# Minibinder design against a HEPN domain-containing protein

The target is a HEPN domain-containing protein from Planctomycetota.

Target sequence: MKNPNNCESSYKKALQKLQTANSCIDYANYGLNSGSMINWVCNEMGSALMWAMEAWLLAHGYSSDFSNWGSMRMQFREYAPETLWLKISNVLSELNFLDVVLLGDPYIDCLPRWPIEKWKSEAYICLSEVKVIISKINEDVISNKP

Starting binder sequence: MFFFFFFFKNPELHEAFRKVMEALDELGEEGRSLVKEFRKEVRRLQESGKDEELLKFMKEFLKELQ

Folding the sequences together gives this model.
């Protein structure tokens, strides 16, 4: 993995992954704005970050043939700038907590109950952070056009 | 890092999941308790690794809501 392959095919796949990430953001944004579909808003934001990380890897010549999220995440952590990874990791942790607080965890009985307005406020902050991250990755991918 | 949300690389699974969650959201308070049971079963089936079985479950669940 020391010799990244930045070919035309990988670049086009990276753009497709970013398009998918943006679609997830549009769903999340609509859900928060309308007050409908809030049951999976955090899930869509998390998915957007996963697609964006894969896009980054593809654009930098790394394999896109990941069998699971864990192996893709490990490769991203290894090769991506540390500050980018830490930002993504922190937002994913925040999203995971918000998702569990809203819907409850079927395996954990004692979670805080938040008023919906507090939850939405935190979710909007996360959405803003996700948008910034994806914008930065999109700029990086475009600058790596073969 | 431990995550309670779902990542679907298979577009059919992602779309099916979205449709079920939209239908549950339209049920209001009644749908909120069903969301928990739906997500629990999705996680169980996802751990089995068979996309076909998971997709079938989500489509059948959606039909029962409509």
């Amino acid at each position: 993995m020391k010799n990244p392959n930045n070919c035309e095919s990988s670049y086009k796949k990276a753009l497709q992954k970013l398009q998918t990430a943006n679609s997830c953001i549009d769903y999340a944004n609509y859900g928060l704005n309308s007050g409908s579909m809030i049951n999976w808003v955090c899930n869509e934001m998390g998915s957007a970050l996963m697609w964006a990380m894969e896009a980054w890897l593809l654009a930098h010549g790394y394999s896109s043939d990941f069998s699971n999220w864990g192996s893709m995440r490990m490769q991203f952590r290894e090769y991506a700038p540390e500050t980018l990874w830490l930002k993504i990791s922190n937002v994913l942790s925040e999203l995971n907590f918000l998702d569990v607080v809203l819907l409850g965890d079927p395996y954990i009985d004692c979670l805080p109950r938040w008023p919906i307005e507090k939850w939405k406020s935190e979710a909007y902050i996360c959405l803003s952070e996700v948008k910034v991250i994806i914008s930065k990755i999109n700029e990086d991918v475009i600058s790596n056009k073969p | 890092m431990f995550f309670f949300f779902f990542f679907f690389k298979n577009p059919e699974l992602h779309e099916a999941f979205r449709k079920v969650m939209e239908a549950l959201d339209e049920l209001g308070e009644e749908g909120r308790s069903l969301v928990k049971e739906f997500r629990k079963e999705v996680r169980r089936l996802q751990e089995s690794g068979k996309d076909e079985e998971l997709l079938k479950f989500m489509k059948e669940f959606l039909k029962e809501l409509q």

Every structure and binding effect described here comes from computation, not experiment.

## Design 1

What happens when the binder's first helix takes R18F, E22L and D25M?

Result: The design falls far behind the start in the prediction and is discarded. Originally, R18 forms a salt bridge with target E44, E22 rests against target W40, and D25 hydrogen-bonds to the target's M37 backbone. The hydrophobic replacements cannot supply those polar bonds, which may explain why no reliable binding arrangement emerges.

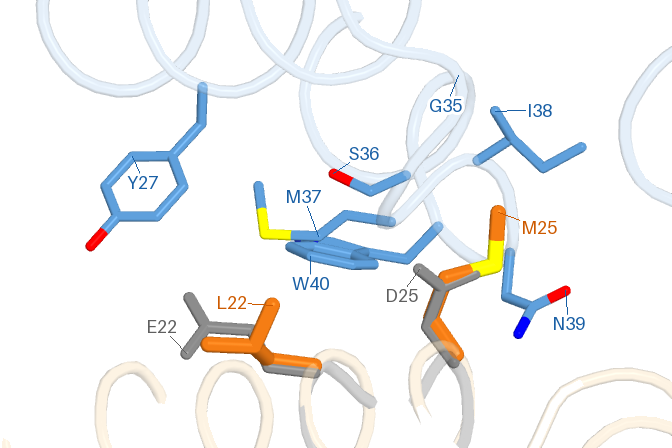
D25M and E22L laid onto the earlier pose near target M37 and W40, with old side chains gray, new ones orange and target residues blue. Dashes in these pictures mark polar contacts in a single prediction; the text goes by what most predictions agree on, which may be fewer bonds.

## Design 2

How does the binder fare with F17Y and E22M in helix 1 and R32K in helix 2?

Result: It outperforms the start in silico and becomes the current lead. Y17 sits against target N43, which F17 only grazed. M22 adds target Y30 to the existing W40 contact, and K32 newly reaches target M37. Flexible, nonpolar methionine plausibly suits the aromatic patch, but no mutation can be credited alone.

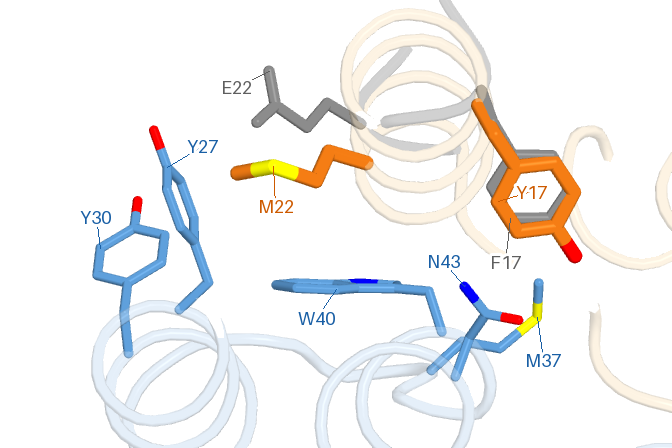
E22M and F17Y beside target Y30, W40 and N43.

## Design 3

What follows from R18F and R39A, one in each binder helix?

Result: The pair is predicted to be strongly deleterious, so the lead stays. The mutations remove the charges that pair R18 with target E44 and R39 with target D99. The binder can no longer be placed with confidence, suggesting that at least one salt bridge helps anchor it.

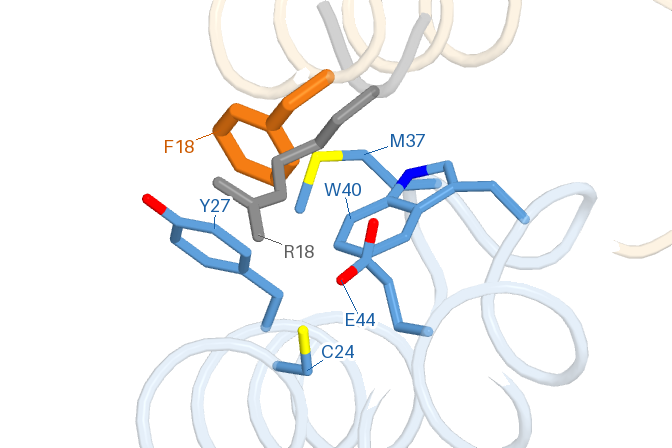
R18F near target Y27 and E44.

## Design 4

What is the effect of F3M in the binder's N-terminal loop, with R18W?

Result: This variant comes out far behind in the prediction, with no dependable pose, and is dropped. In the lead, F3 lies against target R73, L92 and N96. Methionine gives up that ring, while tryptophan cannot replace R18's charge pairing with target E44. Either loss could be responsible.

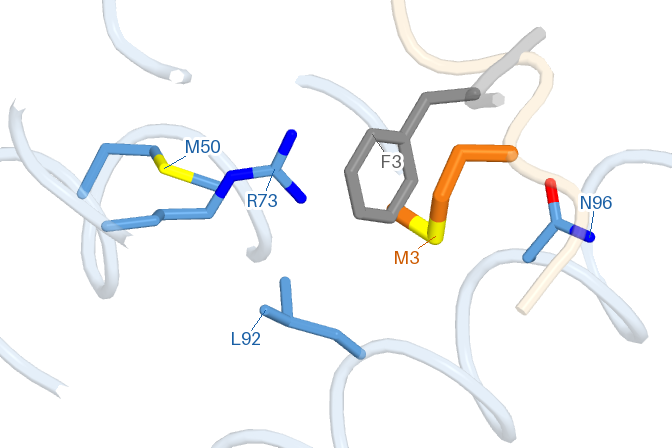
F3M among target R73, L92 and N96.

## Design 5

How do K9R and P11E, where the binder's loop meets helix 1, affect the outcome?

Result: Together they come out ahead in the prediction, giving a new lead. P11 made no lasting contact, whereas E11 touches and hydrogen-bonds to target T20. R9 only brushes target W69, although K9 lay against both F66 and W69. The contacts point to E11 as the likelier contributor, without isolating it.

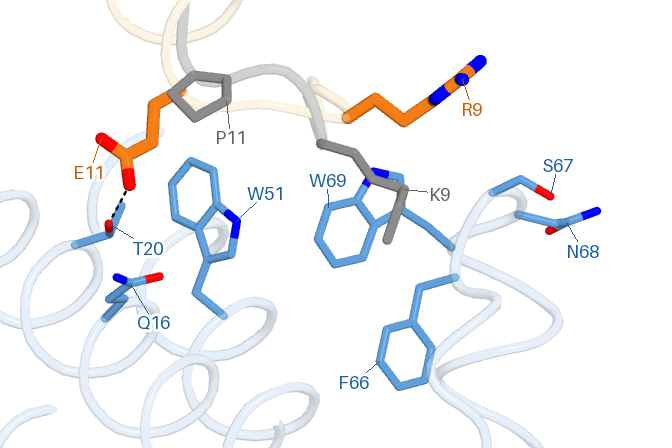
K9R and P11E near target T20, F66 and W69.

## Design 6

What if the current lead takes E11M in helix 1 and K36R in helix 2?

Result: The combination is predicted to be neutral and is not kept. M11 loses the hydrogen bond to target T20 but stays against it and adds target W51. Previously unengaged, binder position 36 now hydrogen-bonds to the target's L103 backbone. These changes may offset each other, or reach may matter more than polarity at position 11.

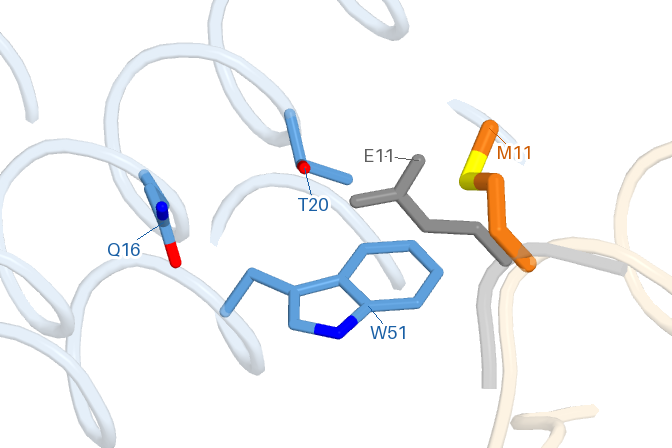
E11M beside target T20 and W51.

## Design 7

Where do F4Y in the binder's loop and K32E and S33E in helix 2 leave the design?

Result: In silico it is about level with the lead, which stands. Y4 keeps its backbone hydrogen bond to target N96 and spreads onto target D99, D105 and I108. E32 gains a salt bridge with target R113, while position 33 remains unengaged. Extra contacts do not necessarily improve predicted binding.

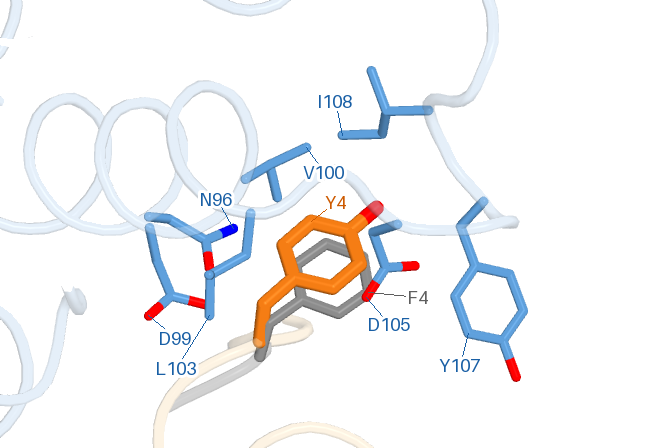
F4Y near target N96, D99, D105 and I108.

## Design 8

What comes of F4V and F7W in the binder's loop, together with R18Q?

Result: The design underperforms badly in silico and is set aside. The binder settles differently. V4 keeps the backbone bond to target N96 but loses the ring's contacts with N96 and V100. W7 leaves target W69 for N43 and L92. Uncharged Q18 touches target W40 instead of pairing with E44. Any of these disruptions could contribute.

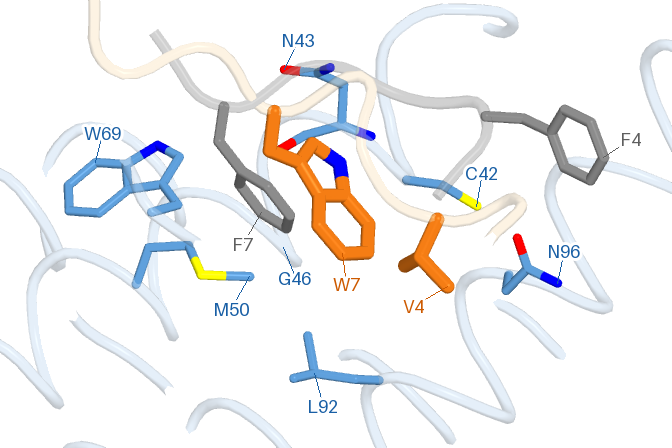
F7W and F4V among target N43, W69, L92 and N96.

## Design 9

How does the binder respond to F7Y in the loop and E11S in helix 1?

Result: It comes out behind in the prediction, leaving the lead unchanged. Y7 still touches target M50 and W69, but loses G46, S47 and the backbone hydrogen bond to W69. S11 no longer engages target T20. The added hydroxyl may fit poorly at position 7, and serine may be too short at 11.

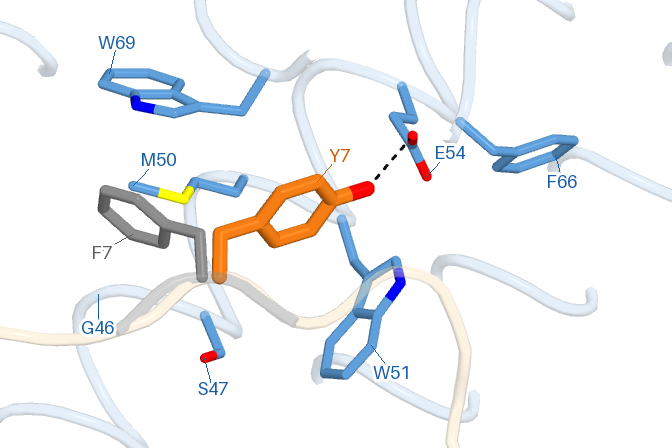
F7Y beside target S47, M50 and W69.

## Design 10

What happens when binder loop residues change through F5S and F6H?

Result: The prediction shows little difference, and neither mutation is carried forward. S5 gives up F5's contacts with target N43, G46, L95, N96 and D99. H6 only grazes target N43, to which F6 made a backbone hydrogen bond. The contacts do not explain why these losses are tolerated.

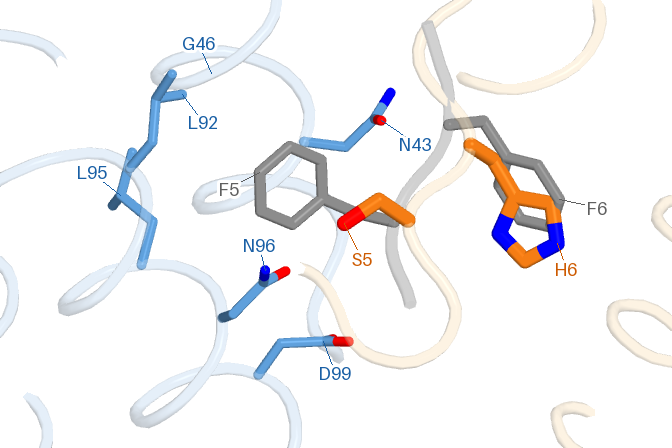
F5S and F6H near target N43, L95 and D99.

## Design 11

What do M1S at the binder's N-terminus and V35H and R39S in helix 2 do?

Result: They are predicted to be highly deleterious and are rejected. S1 loses methionine's contact with target S93, and position 35 is unengaged before and after. S39 loses both the salt bridge with target D99 and the contact with L103. That is a plausible cause, since R18 is intact here.

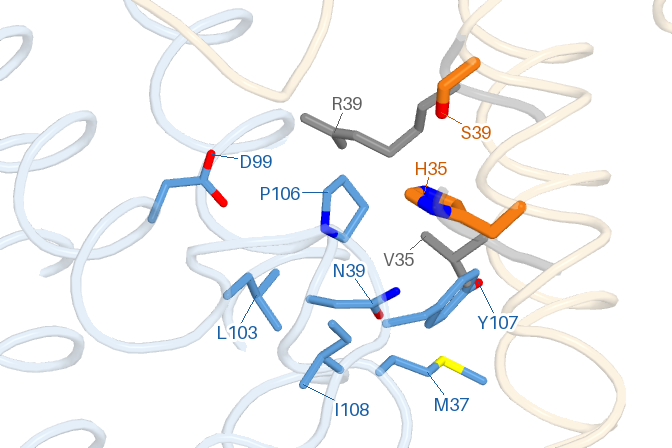
V35H and R39S near target D99 and L103.

## Design 12

How does the binder fare with M1F at its N-terminus and M22W in helix 1?

Result: It trails the lead by a wide margin in silico and is dropped. F1 leaves target S93 and only skims R73 and W85. W22 retains target Y30 and W40 but trades Y27 for M37, while binder D25 loses its hydrogen bond to target S36. The bulky indole may displace the helix, although M1F could also contribute.

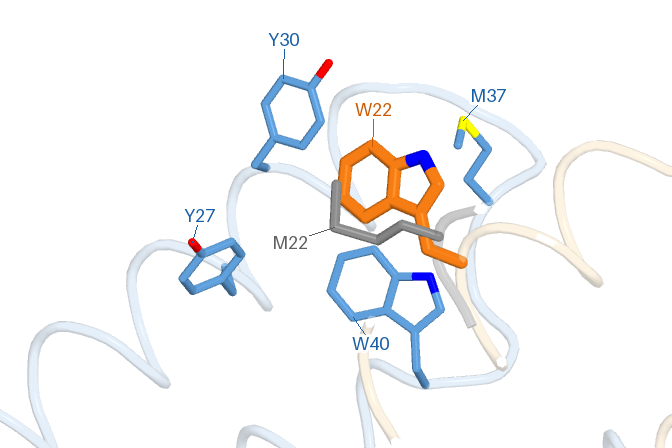
M22W among target Y27, Y30, M37 and W40.

## Design 13

What is the outcome of R9H in the binder's loop and L24D in helix 1?

Result: The variant underperforms in silico, so the lead remains. H9 engages more than R9 did, hydrogen-bonding to target E54 and touching F66 and S67. Binder position 24 has no lasting target contact either way. The contacts do not explain the decline, though aspartate generally supports a helix less well than leucine.

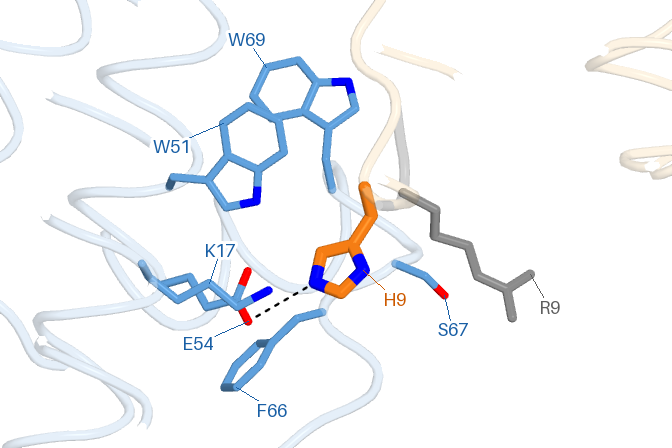
R9H near target E54, F66 and S67.

## Design 14

What follows from F5R and R9M in the binder's loop?

Result: The predicted effect is roughly neutral, and the lead is retained. As the binder repositions, R5 trades the ring's contacts for a salt bridge with target D105. M9 lies against target M50, N68, W69 and M72, while binder F2 and F4 lose their backbone bonds to target N96. Gains and losses may balance.

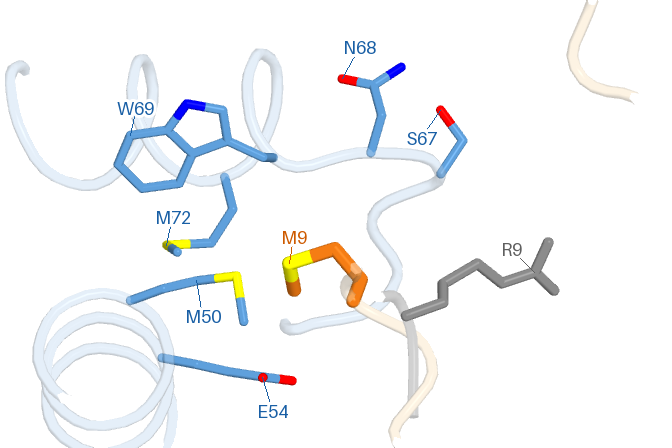
R9M among target M50, N68, W69 and M72.

## Design 15

What if the binder takes R18A in helix 1, with S33N and R39E in helix 2?

Result: It lands far behind in the prediction, without a trustworthy pose, and is discarded. S33 had no lasting contact to lose. A18 cannot pair with target E44, and E39 puts a negative charge where arginine paired with target D99. Lost attraction and possible repulsion are likely explanations.

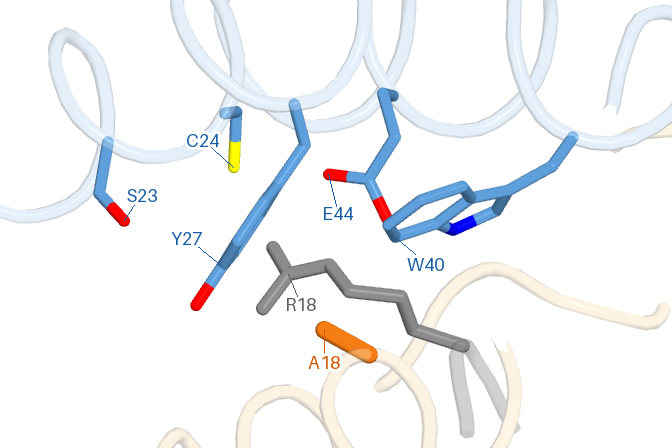
R18A near target Y27 and E44.

## Design 16

How do F7P and R9K in the binder's loop change the picture?

Result: The pair is predicted to be beneficial and becomes the current lead. P7 gives up target G46 and S47 but keeps M50, W69 and the backbone bond to W69. Restored K9 forms a salt bridge with target E54 and lies along F66, N68 and W69, while binder E11 leaves target T20. Proline may stiffen the loop in a shape that suits lysine, but their effects are not separated.

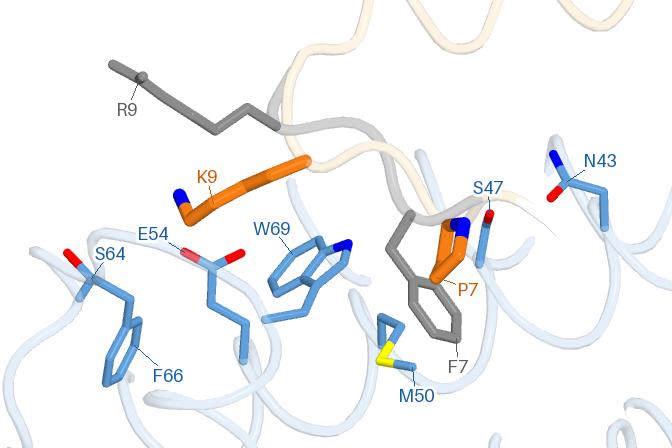
F7P and R9K near target M50, E54, F66 and W69.

## Design 17

What comes of H14E and R18Q in the binder's first helix, with K32S in the second?

Result: The design severely underperforms in silico, and its placement is uncertain, so the lead stands. In the lead, H14 hydrogen-bonds to target E44 and S47, R18 pairs with E44, and K32 touches target M37. Adding a negative charge near target E44 while removing its positive partner is probably unfavorable.

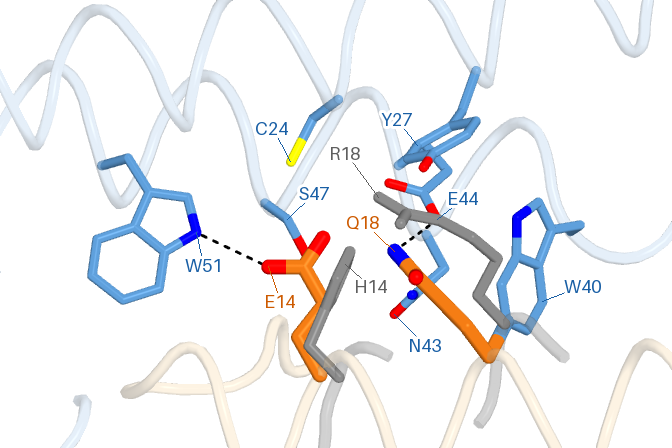
H14E and R18Q around target E44, S47 and W51.

## Design 18

What is the effect of R18S and L24F in the binder's first helix?

Result: The prediction puts this design far behind, with no reliable pose, and it is not kept. L24 only brushed target I38, whereas R18 lay against target Y27 and paired with E44. Serine lacks both the reach and the charge, making it the likelier cause.

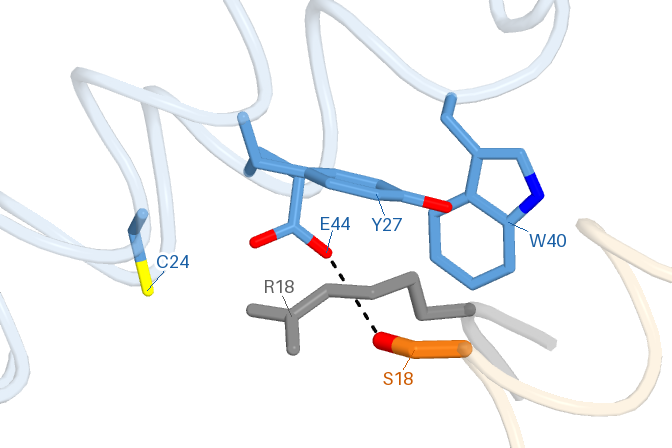
R18S near target Y27 and E44.

## Design 19

How does the binder fare with F4M and F6P in the loop and R39A in helix 2?

Result: These mutations are predicted to be markedly deleterious and are dropped. The binder moves, and M4 and P6 lose the backbone bonds to target N96 and N43, respectively. Proline has no amide hydrogen to donate. A39 touches target L103 but loses the hydrogen bond to target N39 and the salt bridge with D99. Loop and helix losses may both matter.

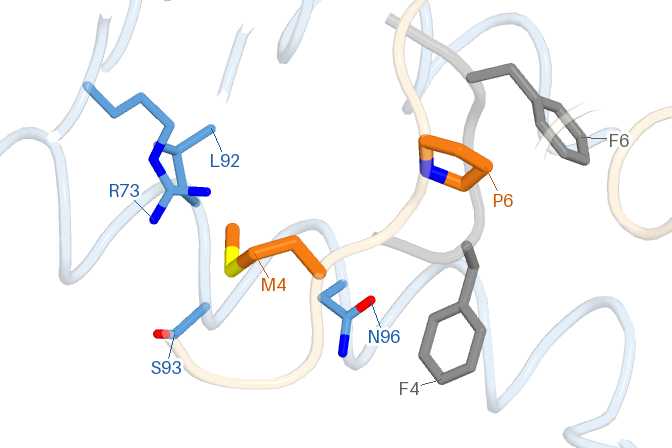
F4M and F6P near target L92 and N96, with the old binder laid onto the new pose.

## The final lead

Design 16 is the best overall, with a confidently modelled interface, and comes out far ahead of the start in the prediction. It carries F7P, P11E, F17Y, E22M and R32K, with position 9 back to lysine.

Final binder sequence: MFFFFFPFKNEELHEAYRKVMMALDELGEEGKSLVKEFRKEVRRLQESGKDEELLKFMKEFLKELQ

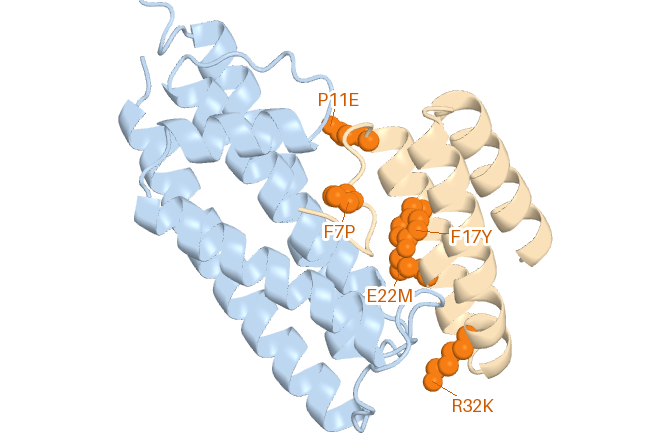
The final complex, with the target pale blue, the binder pale orange and side chains that differ from the start as orange spheres.

## What this target wants from a binder

The predictions favor arginine at binder positions 18 and 39, paired with target E44 and D99. Every design replacing either falls far behind, though always alongside other mutations. They also favor keeping H14, which hydrogen-bonds to target E44 and S47.

Along helix 1, the favored design places flexible M22 against target Y27, Y30 and W40, polar D25 by target S36, and Y17 against target N43. Position 11 appears to suit a longer side chain such as glutamate or methionine.

In the binder's loop, the predictions favor F3, an aromatic residue at 4, proline at 7 against target M50 and W69, and lysine at 9 beside target E54. The loop's backbone bonds to target N43, W69 and N96, and its ring at position 5, are present in the final lead, but positions 5 and 6 tolerate some change.

With the caution that all were tested in combination, the predictions argue against removing either key arginine, adding acid at 14 or 39, using tyrosine or tryptophan at 7, or placing tryptophan at 22.